The surface covered by the nanobody was a largely helical face of an ACT domain-containing protein from Entotheonella, on which acidic side chains lay among small polar and hydrophobic ones.

Target sequence: MSCILRIILNSVNSLDEFKSIFSDNNIEIRHLNSDKSKYVILLEFNENIILDTLESYIEANQSDIISYRFIISIDTEYDTRIIDVPDNVVEAIRRLGGDVRFKYTFIDEDMDEDMDES

Starting nanobody: QVQLVESGGGSVQAGGSLRLSCAASGVTFDIVRQGWFRQAPGKQREFVAAILVKPGPPYYADSVKGRFTITRDNAKNTMYLQMDSLKPEDTAVYYCNALVRYRGGPPEDYWGQGTQVTVSS

Backbone model:
């Protein structure tokens, strides 16, 4: 299971501020596919994220933020699975709001077998 | 009413130093961010350095990291930018900025009038 915070921005200054503040975190930056004048930030959400800093960044740049969303990705070989969302992710959603999206990927291990059946 | 008064701009040779000051007046309790932005001729205004008042350390644009130092005197609401190892690329009008949240409203940006920094090679 992984958690990503996706932020869409329309300002290079807000992007540069983000890169500077979160330079020690794992981030990926792209242009938005549907509108190349906009930026997409993908921030890996883990225990190193300081929520007060993130909340302050969002407040300071709210006029330039188009949207942000938590994406919780689950890869499993099972058709059902119980997961616990980490406490820091729950707290971030409570404090920041925003949309939450769950992405579920079924991994079929049998498809990777060579056909060396005994 | 928040007003920002800048000082310390000027001309220096490459490799030199300048110190900018920005005094805020108009007493507020809710400054969200203070910082410096700059604008060179023909370019958009760009972020240089800032402090989110709650709670982080100062942060810097990559182009100035290690050369510029921002500090804040919380008691005076005064912000300083020490600029060392200046390069011709640092030539710009430097703007002091404060983002202030009033009770019951969204934060508002306040800007100084700007001060020219010119670095000759």
């Amino acid at each position: 299971m992984s958690c990503i915070l996706r932020i869409i921005l329309n300002s290079v200054n807000s992007l540069d501020e983000f890169k500077s503040i979160f330079s020690d975190n794992n981030i990926e930056i792209r242009h938005l596919n549907s509108d190349k004048s906009k930026y997409v930030i993908l921030l890996e959400f883990n225990e190193n994220i300081i929520l007060d800093t993130l909340e302050s960044y969002i407040e300071a740049n709210q006029s330039d933020i188009i949207s942000y969303r938590f994406i919780i990705s689950i890869d499993t070989e099972y058709d059902t699975r119980i997961i616990d969302v980490p406490d820091n992710v729950v707290e971030a959603i409570r404090r920041l709001g925003g949309d939450v999206r769950f992405k579920y990927t079924f991994i079929d291990e049998d498809m990777d077998e060579d056909m060396d059946e005994s | 009413q928040v007003q920002l008064v800048e000082s310390g701009g000027g001309s220096v040779q490459a490799g030199g130093s300048l110190r900018l000051s920005c005094a805020a007046s108009g007493v507020t309790f809710d400054i969200v961010r203070q910082g410096w932005f700059r604008q060179a001729p023909g370019k958009q205004r760009e972020f240089v350095a800032a402090i989110l008042v709650k709670p982080g350390p100062p942060y810097y644009a990559d182009s100035v990291k290690g050369r510029f130092t921002i500090t804040r005197d919380n008691a005076k609401n005064t912000m300083y930018l020490q600029m060392d190892s200046l390069k011709p690329e640092d030539t710009a009008v430097y703007y002091c900025n404060a983002l202030v949240r009033y009770r019951g409203g969204p934060p508002e940006d306040y800007w100084g009038q700007g001060t020219q920094v010119t670095v000759s090679s």

Residues were numbered sequentially along each chain, without an antibody numbering scheme. The binder's framework met target Asn13, Asp16, Glu17 and Ser20, while its CDR loops covered a patch extending from Glu17 and Ile21 to Asp52, Ser56, Glu59 and Ala60. All structures and effects on binding came from computation, not experiment. Each mutant was built on and compared with the parent, the best design up to that point.

## Tyr59Trp + Arg101Leu

The predicted binding outlook for Tyr59Trp + Arg101Leu was negative. In the parent, binder Tyr59 lay against target Glu17, Ser20 and Ile21, and binder Arg101 formed a salt bridge with target Glu59. The mutant could not be placed reliably, and either the larger ring or the lost charge may have been responsible.

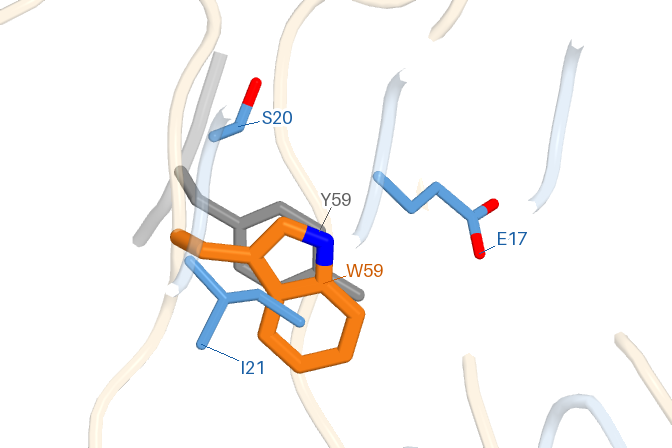
Tyr59Trp beside target Glu17, Ser20 and Ile21, with the old side chain gray, the new one orange and target residues blue. Each close-up shows one of several predicted models, with close polar atoms joined by dashes; the discussion ignores those that don't recur across predictions.

## Leu52Ala + Leu99Phe

With Leu52Ala + Leu99Phe applied, binding was predicted to fall. Binder Leu52 in CDR2 had rested on target Ser56, and Leu99 in CDR3 on target Ala60. No dependable pose emerged, but trimming one leucine could have left a gap, and enlarging the other could have crowded the helix.

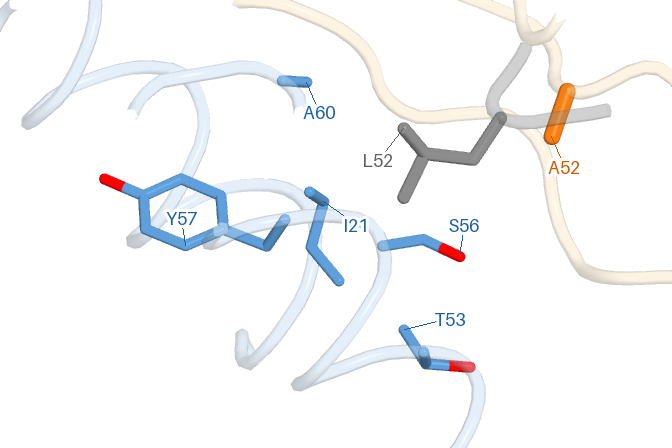
Leu52Ala, overlaid on the parent's pose, near target Ile21, Thr53 and Ser56.

## Arg33Ser + Pro55Ser

Modelled binding for Arg33Ser + Pro55Ser was weaker than for the parent. Binder Arg33 in CDR1 had paired with target Glu17 and touched Ala60, while binder Pro55 had contacted target Asp52. The mutant's placement was uncertain, although a short, neutral serine could not have preserved the salt bridge.

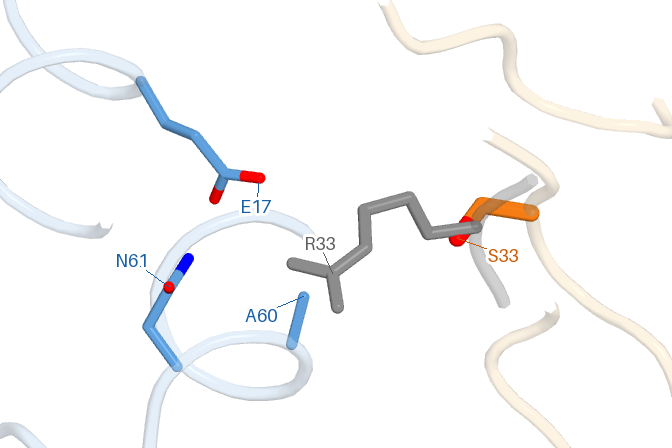
Arg33Ser, overlaid on the parent's pose, with target Glu17, Ala60 and Asn61.

## Leu52Ile

Leu52Ile had an unfavorable computed outlook for binding. The leucine had lain against target Ser56, whereas the isoleucine mutant found no convincing pose. Because the two residues match in size, the result suggested that branching next to the backbone fitted this site poorly.

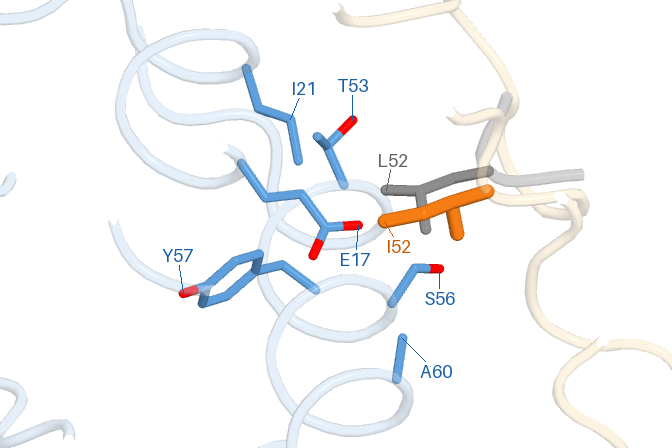
Leu52Ile among target Ile21, Thr53, Ser56 and Tyr57.

## Tyr59His

When Tyr59His was introduced, predicted binding declined. The complex was not modelled with confidence. Histidine's smaller, more polar ring may have covered target Glu17, Ser20 and Ile21 less effectively than tyrosine had.

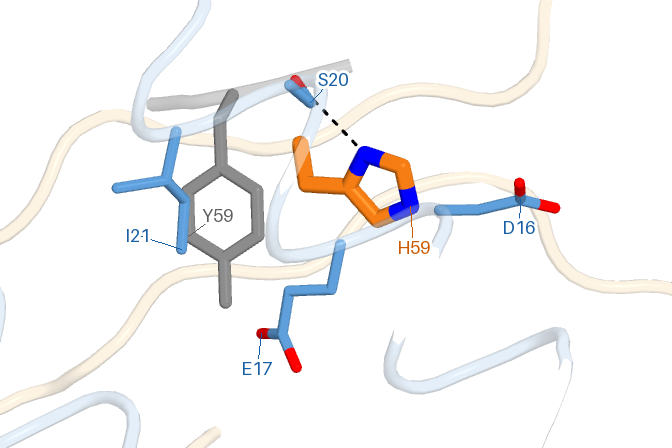
Tyr59His beside target Asp16, Glu17, Ser20 and Ile21.

## Pro106Arg + Asp109Asn

Pro106Arg + Asp109Asn was predicted to bind far more strongly than the parent, and replaced it. Binder Asp109 had made no stable contact, but Asn109 formed a hydrogen bond to the backbone of target Ala60. Binder Pro106 had grazed target Gln62, and Arg106 had no consistent partner. Elsewhere, binder Val32 lost its contact with target Glu59, and binder Arg45 and Lys54 lost backbone hydrogen bonds.

An amide can donate a hydrogen bond where a carboxylate cannot, and both mutations made the binder more positive opposite an acidic surface. Either effect could have contributed, and the mutations were not tested separately.

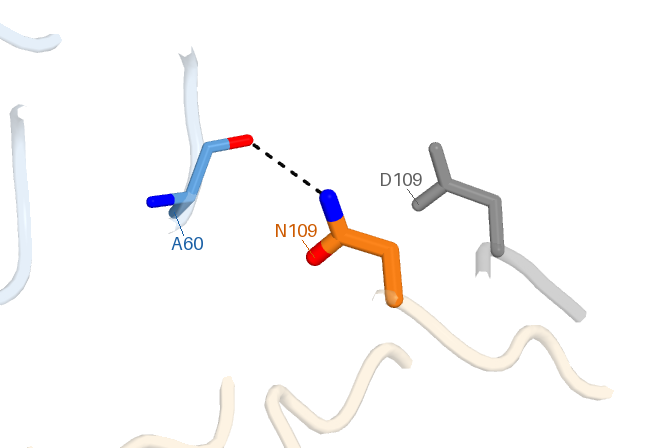
Asp109Asn beside target Ala60.

## Leu99Lys + Arg101Lys

For Leu99Lys + Arg101Lys, the modelled binding outlook was strongly negative. Binder Leu99 had packed against target Glu59 and Ala60, with binder Arg101 pairing with that glutamate. No reliable pose remained, perhaps because Lys99 put a charge into a packed site or because Lys101 could not reproduce arginine's geometry.

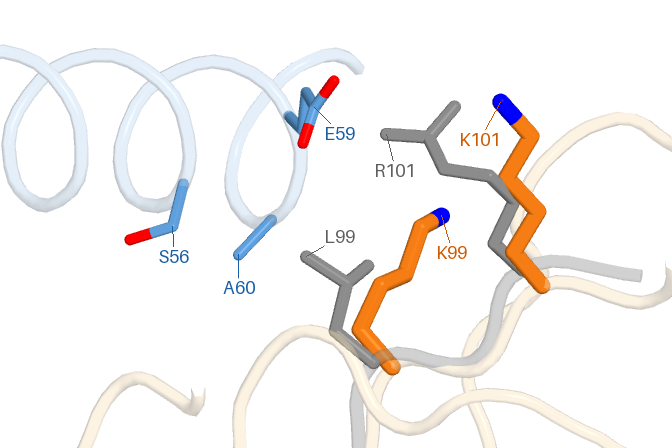
Leu99Lys + Arg101Lys, overlaid on the parent's pose, with target Ser56, Glu59 and Ala60.

## Tyr59Arg

Introducing Tyr59Arg was expected to reduce binding sharply. In this parent, the tyrosine formed a hydrogen bond to target Glu17 and also touched Ser20, Ile21 and Thr53. The mutant could not be positioned confidently, which suggested that a charge complementary to Glu17 was no substitute for the ring's packing.

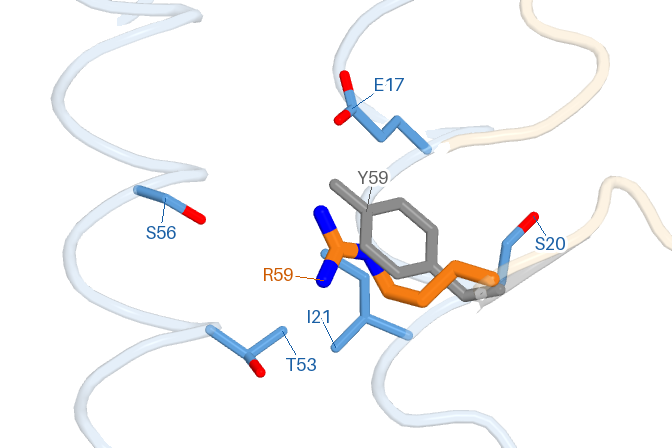
Tyr59Arg, overlaid on the parent's pose, near target Glu17, Ser20, Ile21 and Thr53.

## Arg33Lys + Tyr59Asn + Asn109Thr

Computed binding for Arg33Lys + Tyr59Asn + Asn109Thr lay far below that of the parent. Binder Arg33 and Tyr59 had both engaged target Glu17, and binder Asn109 the backbone of target Ala60. The shorter replacements may have failed to reach these partners, but the pose was unresolved and no single mutation could be blamed.

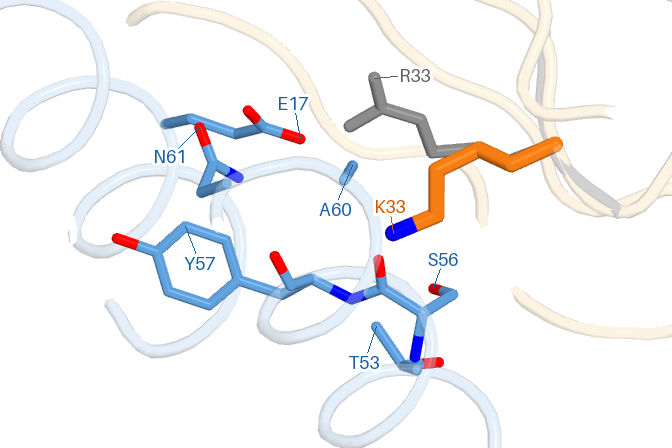
Arg33Lys, overlaid on the parent's pose, near target Glu17, Ser56 and Ala60.

## Pro57Arg + Tyr59Phe

The binding forecast for Pro57Arg + Tyr59Phe was much worse. Binder Pro57 had contacted target Ile50, a hydrophobic partner ill suited to a charge, and phenylalanine lacked the hydroxyl with which binder Tyr59 could bond to target Glu17. Without a trustworthy pose, both explanations remained possible.

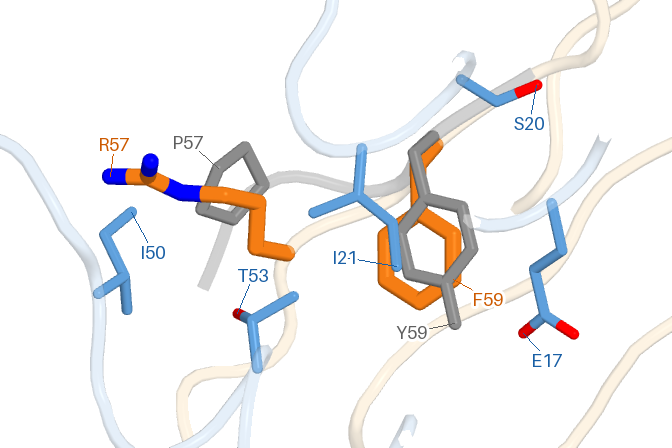
Pro57Arg + Tyr59Phe, overlaid on the parent's pose, with target Glu17, Ile21 and Ile50.

## Tyr59Phe + Leu99Ile

With Tyr59Phe + Leu99Ile, predicted binding dropped steeply. The hydroxyl facing target Glu17 was again removed, the side chain over target Glu59 and Ala60 was reshaped, and no clear pose resulted. Both phenylalanine mutants pointed to a role for the hydroxyl, although each carried a second mutation.

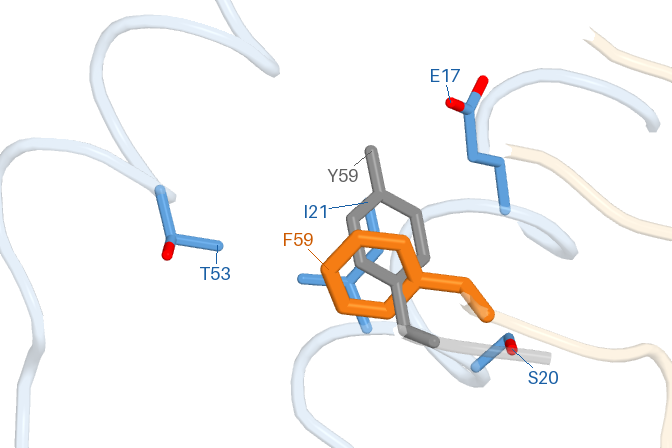
Tyr59Phe beside target Glu17, Ser20, Ile21 and Thr53.

## Gly105Gln

Gly105Gln was modelled as binding more strongly than the parent and was carried forward. Neither residue made lasting contact with the target, so direct contacts did not explain the gain. However, binder Leu99 now reached target Ser56 and binder Arg101 gained a salt bridge to target Glu55, possibly because replacing a flexible glycine adjusted CDR3.

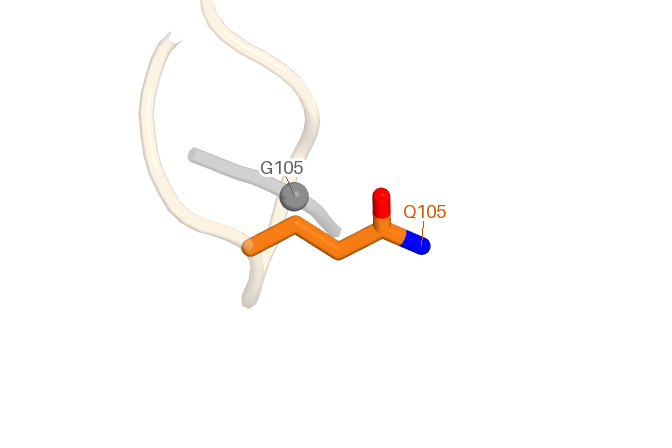
Gly105Gln, with no target residue near enough to be drawn.

## Pro55Val + Leu99Ala + Pro107Ala

The predicted binding outlook for Pro55Val + Leu99Ala + Pro107Ala was positive, and this mutant became the parent. Binder Pro55 had by then no stable contact, whereas Val55 met target Asp52 and Thr53. Binder Ala99 kept target Ala60 but gave up Ser56 and Glu59, and binder Ala107 retained the proline's contact with Glu59.

In CDR1, Val32 gained packing against target Ser56 and Glu59, and Arg33 gained a hydrogen bond to the backbone of target Ala60. Some contacts disappeared, including the salt bridge to target Glu55. The smaller residue at position 99 may have let CDR1 approach the helix, although its contribution was not isolated.

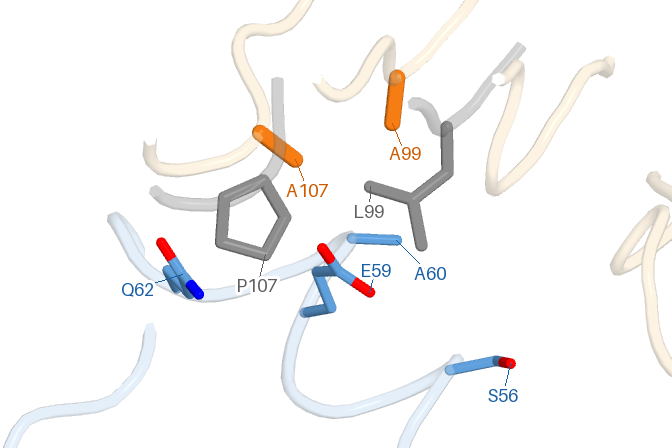
Leu99Ala + Pro107Ala with target Ser56, Glu59, Ala60 and Gln62.

## Arg33Gln + Ala99Val

Applying Arg33Gln + Ala99Val was predicted to weaken binding greatly. Both original residues had touched target Ala60, and the arginine had also paired with target Glu17. The mutant had no credible pose, plausibly because glutamine lacked the charge or valine's branched side chain fitted poorly.

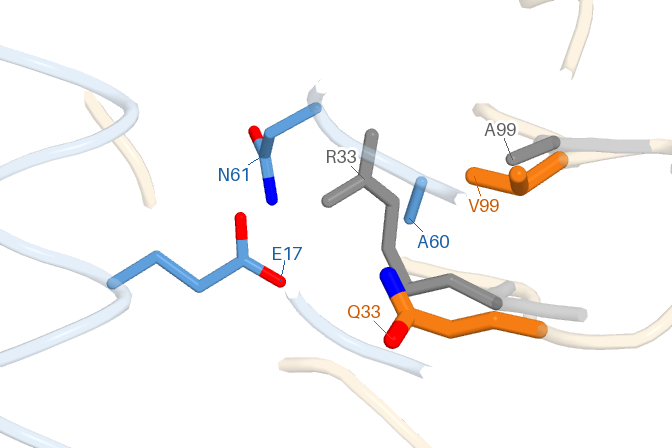
Arg33Gln + Ala99Val, overlaid on the parent's pose, with target Glu17, Ala60 and Asn61.

## Pro57Leu + Tyr102Trp

Computed binding for Pro57Leu + Tyr102Trp exceeded that of the parent, and both mutations were kept. Neither original residue had a persistent target contact in the parent. Binder Leu57 only brushed target Ile21 and Thr53, and Trp102 found no regular partner. Binder Leu52 gained contact with target Ile21, while binder Val55 lost target Thr53. These small shifts did not clearly explain the improvement.

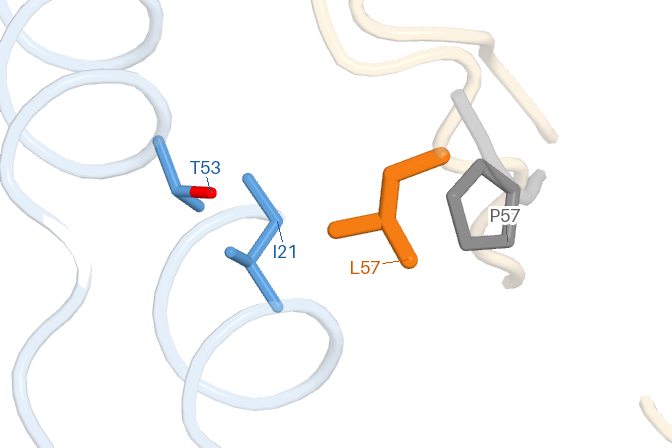
Pro57Leu near target Ile21 and Thr53.

## Arg33Gln + Arg101Gly

Arg33Gln + Arg101Gly had a strongly negative predicted binding outlook and was not retained. Binder Gln33 still touched target Ala60 but no longer bonded to its backbone, and a hydrogen bond replaced the salt bridge to target Glu17. Binder Gly101 lost hold of target Glu59, and binder Lys54 no longer paired with target Asp52. The combined loss of charge pairs was a likely cause.

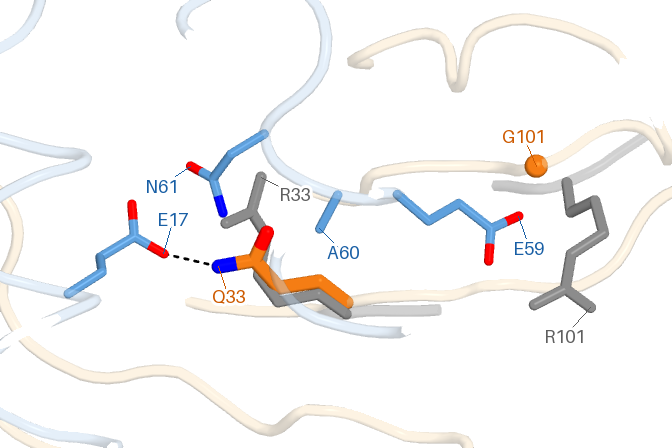
Arg33Gln + Arg101Gly with target Glu17, Glu59, Ala60 and Asn61.

## The resulting design

The best design was predicted to bind far better than the starting nanobody, with a confidently modelled interface. It carried Pro55Val + Pro57Leu + Leu99Ala + Tyr102Trp + Gly105Gln + Pro106Arg + Pro107Ala + Asp109Asn.

Final sequence: QVQLVESGGGSVQAGGSLRLSCAASGVTFDIVRQGWFRQAPGKQREFVAAILVKVGLPYYADSVKGRFTITRDNAKNTMYLQMDSLKPEDTAVYYCNAAVRWRGQRAENYWGQGTQVTVSS

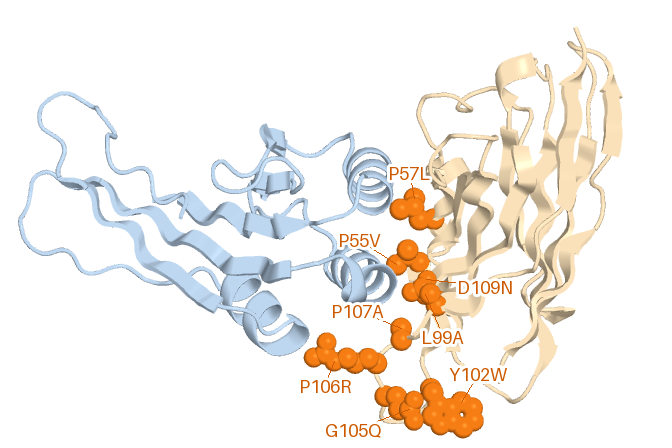
The final complex, with the target pale blue, the binder pale orange and side chains that differ from the start as orange spheres.

The predictions favored a binder that met the target's acidic helices with positive charge and close packing. Binder Arg33 and Arg101 paired with target Glu17 and Glu59, respectively, and binder Lys54 paired with target Asp52 despite lying near target Arg95. Binder position 59 suited tyrosine, which both bonded to target Glu17 and covered Ser20 and Ile21, while position 52 suited leucine against target Ile21, Thr53 and Ser56. Framework Phe37, Arg45, Phe47 and Tyr60 contacted the target from Asn13 to Ser20 but were never varied. In CDR3, the favored combinations included a small residue at 99 and a neutral amide at 109, both facing target Ala60.

The predictions argued most directly against replacing binder Tyr59 or Leu52, where single mutations were unfavorable. They also disfavored every mutant that removed Arg33 or Arg101, even for lysine, or that placed an aromatic, charged or β-branched residue at 99, although these changes always came with others. The room for improvement lay mainly in the loop positions around this core.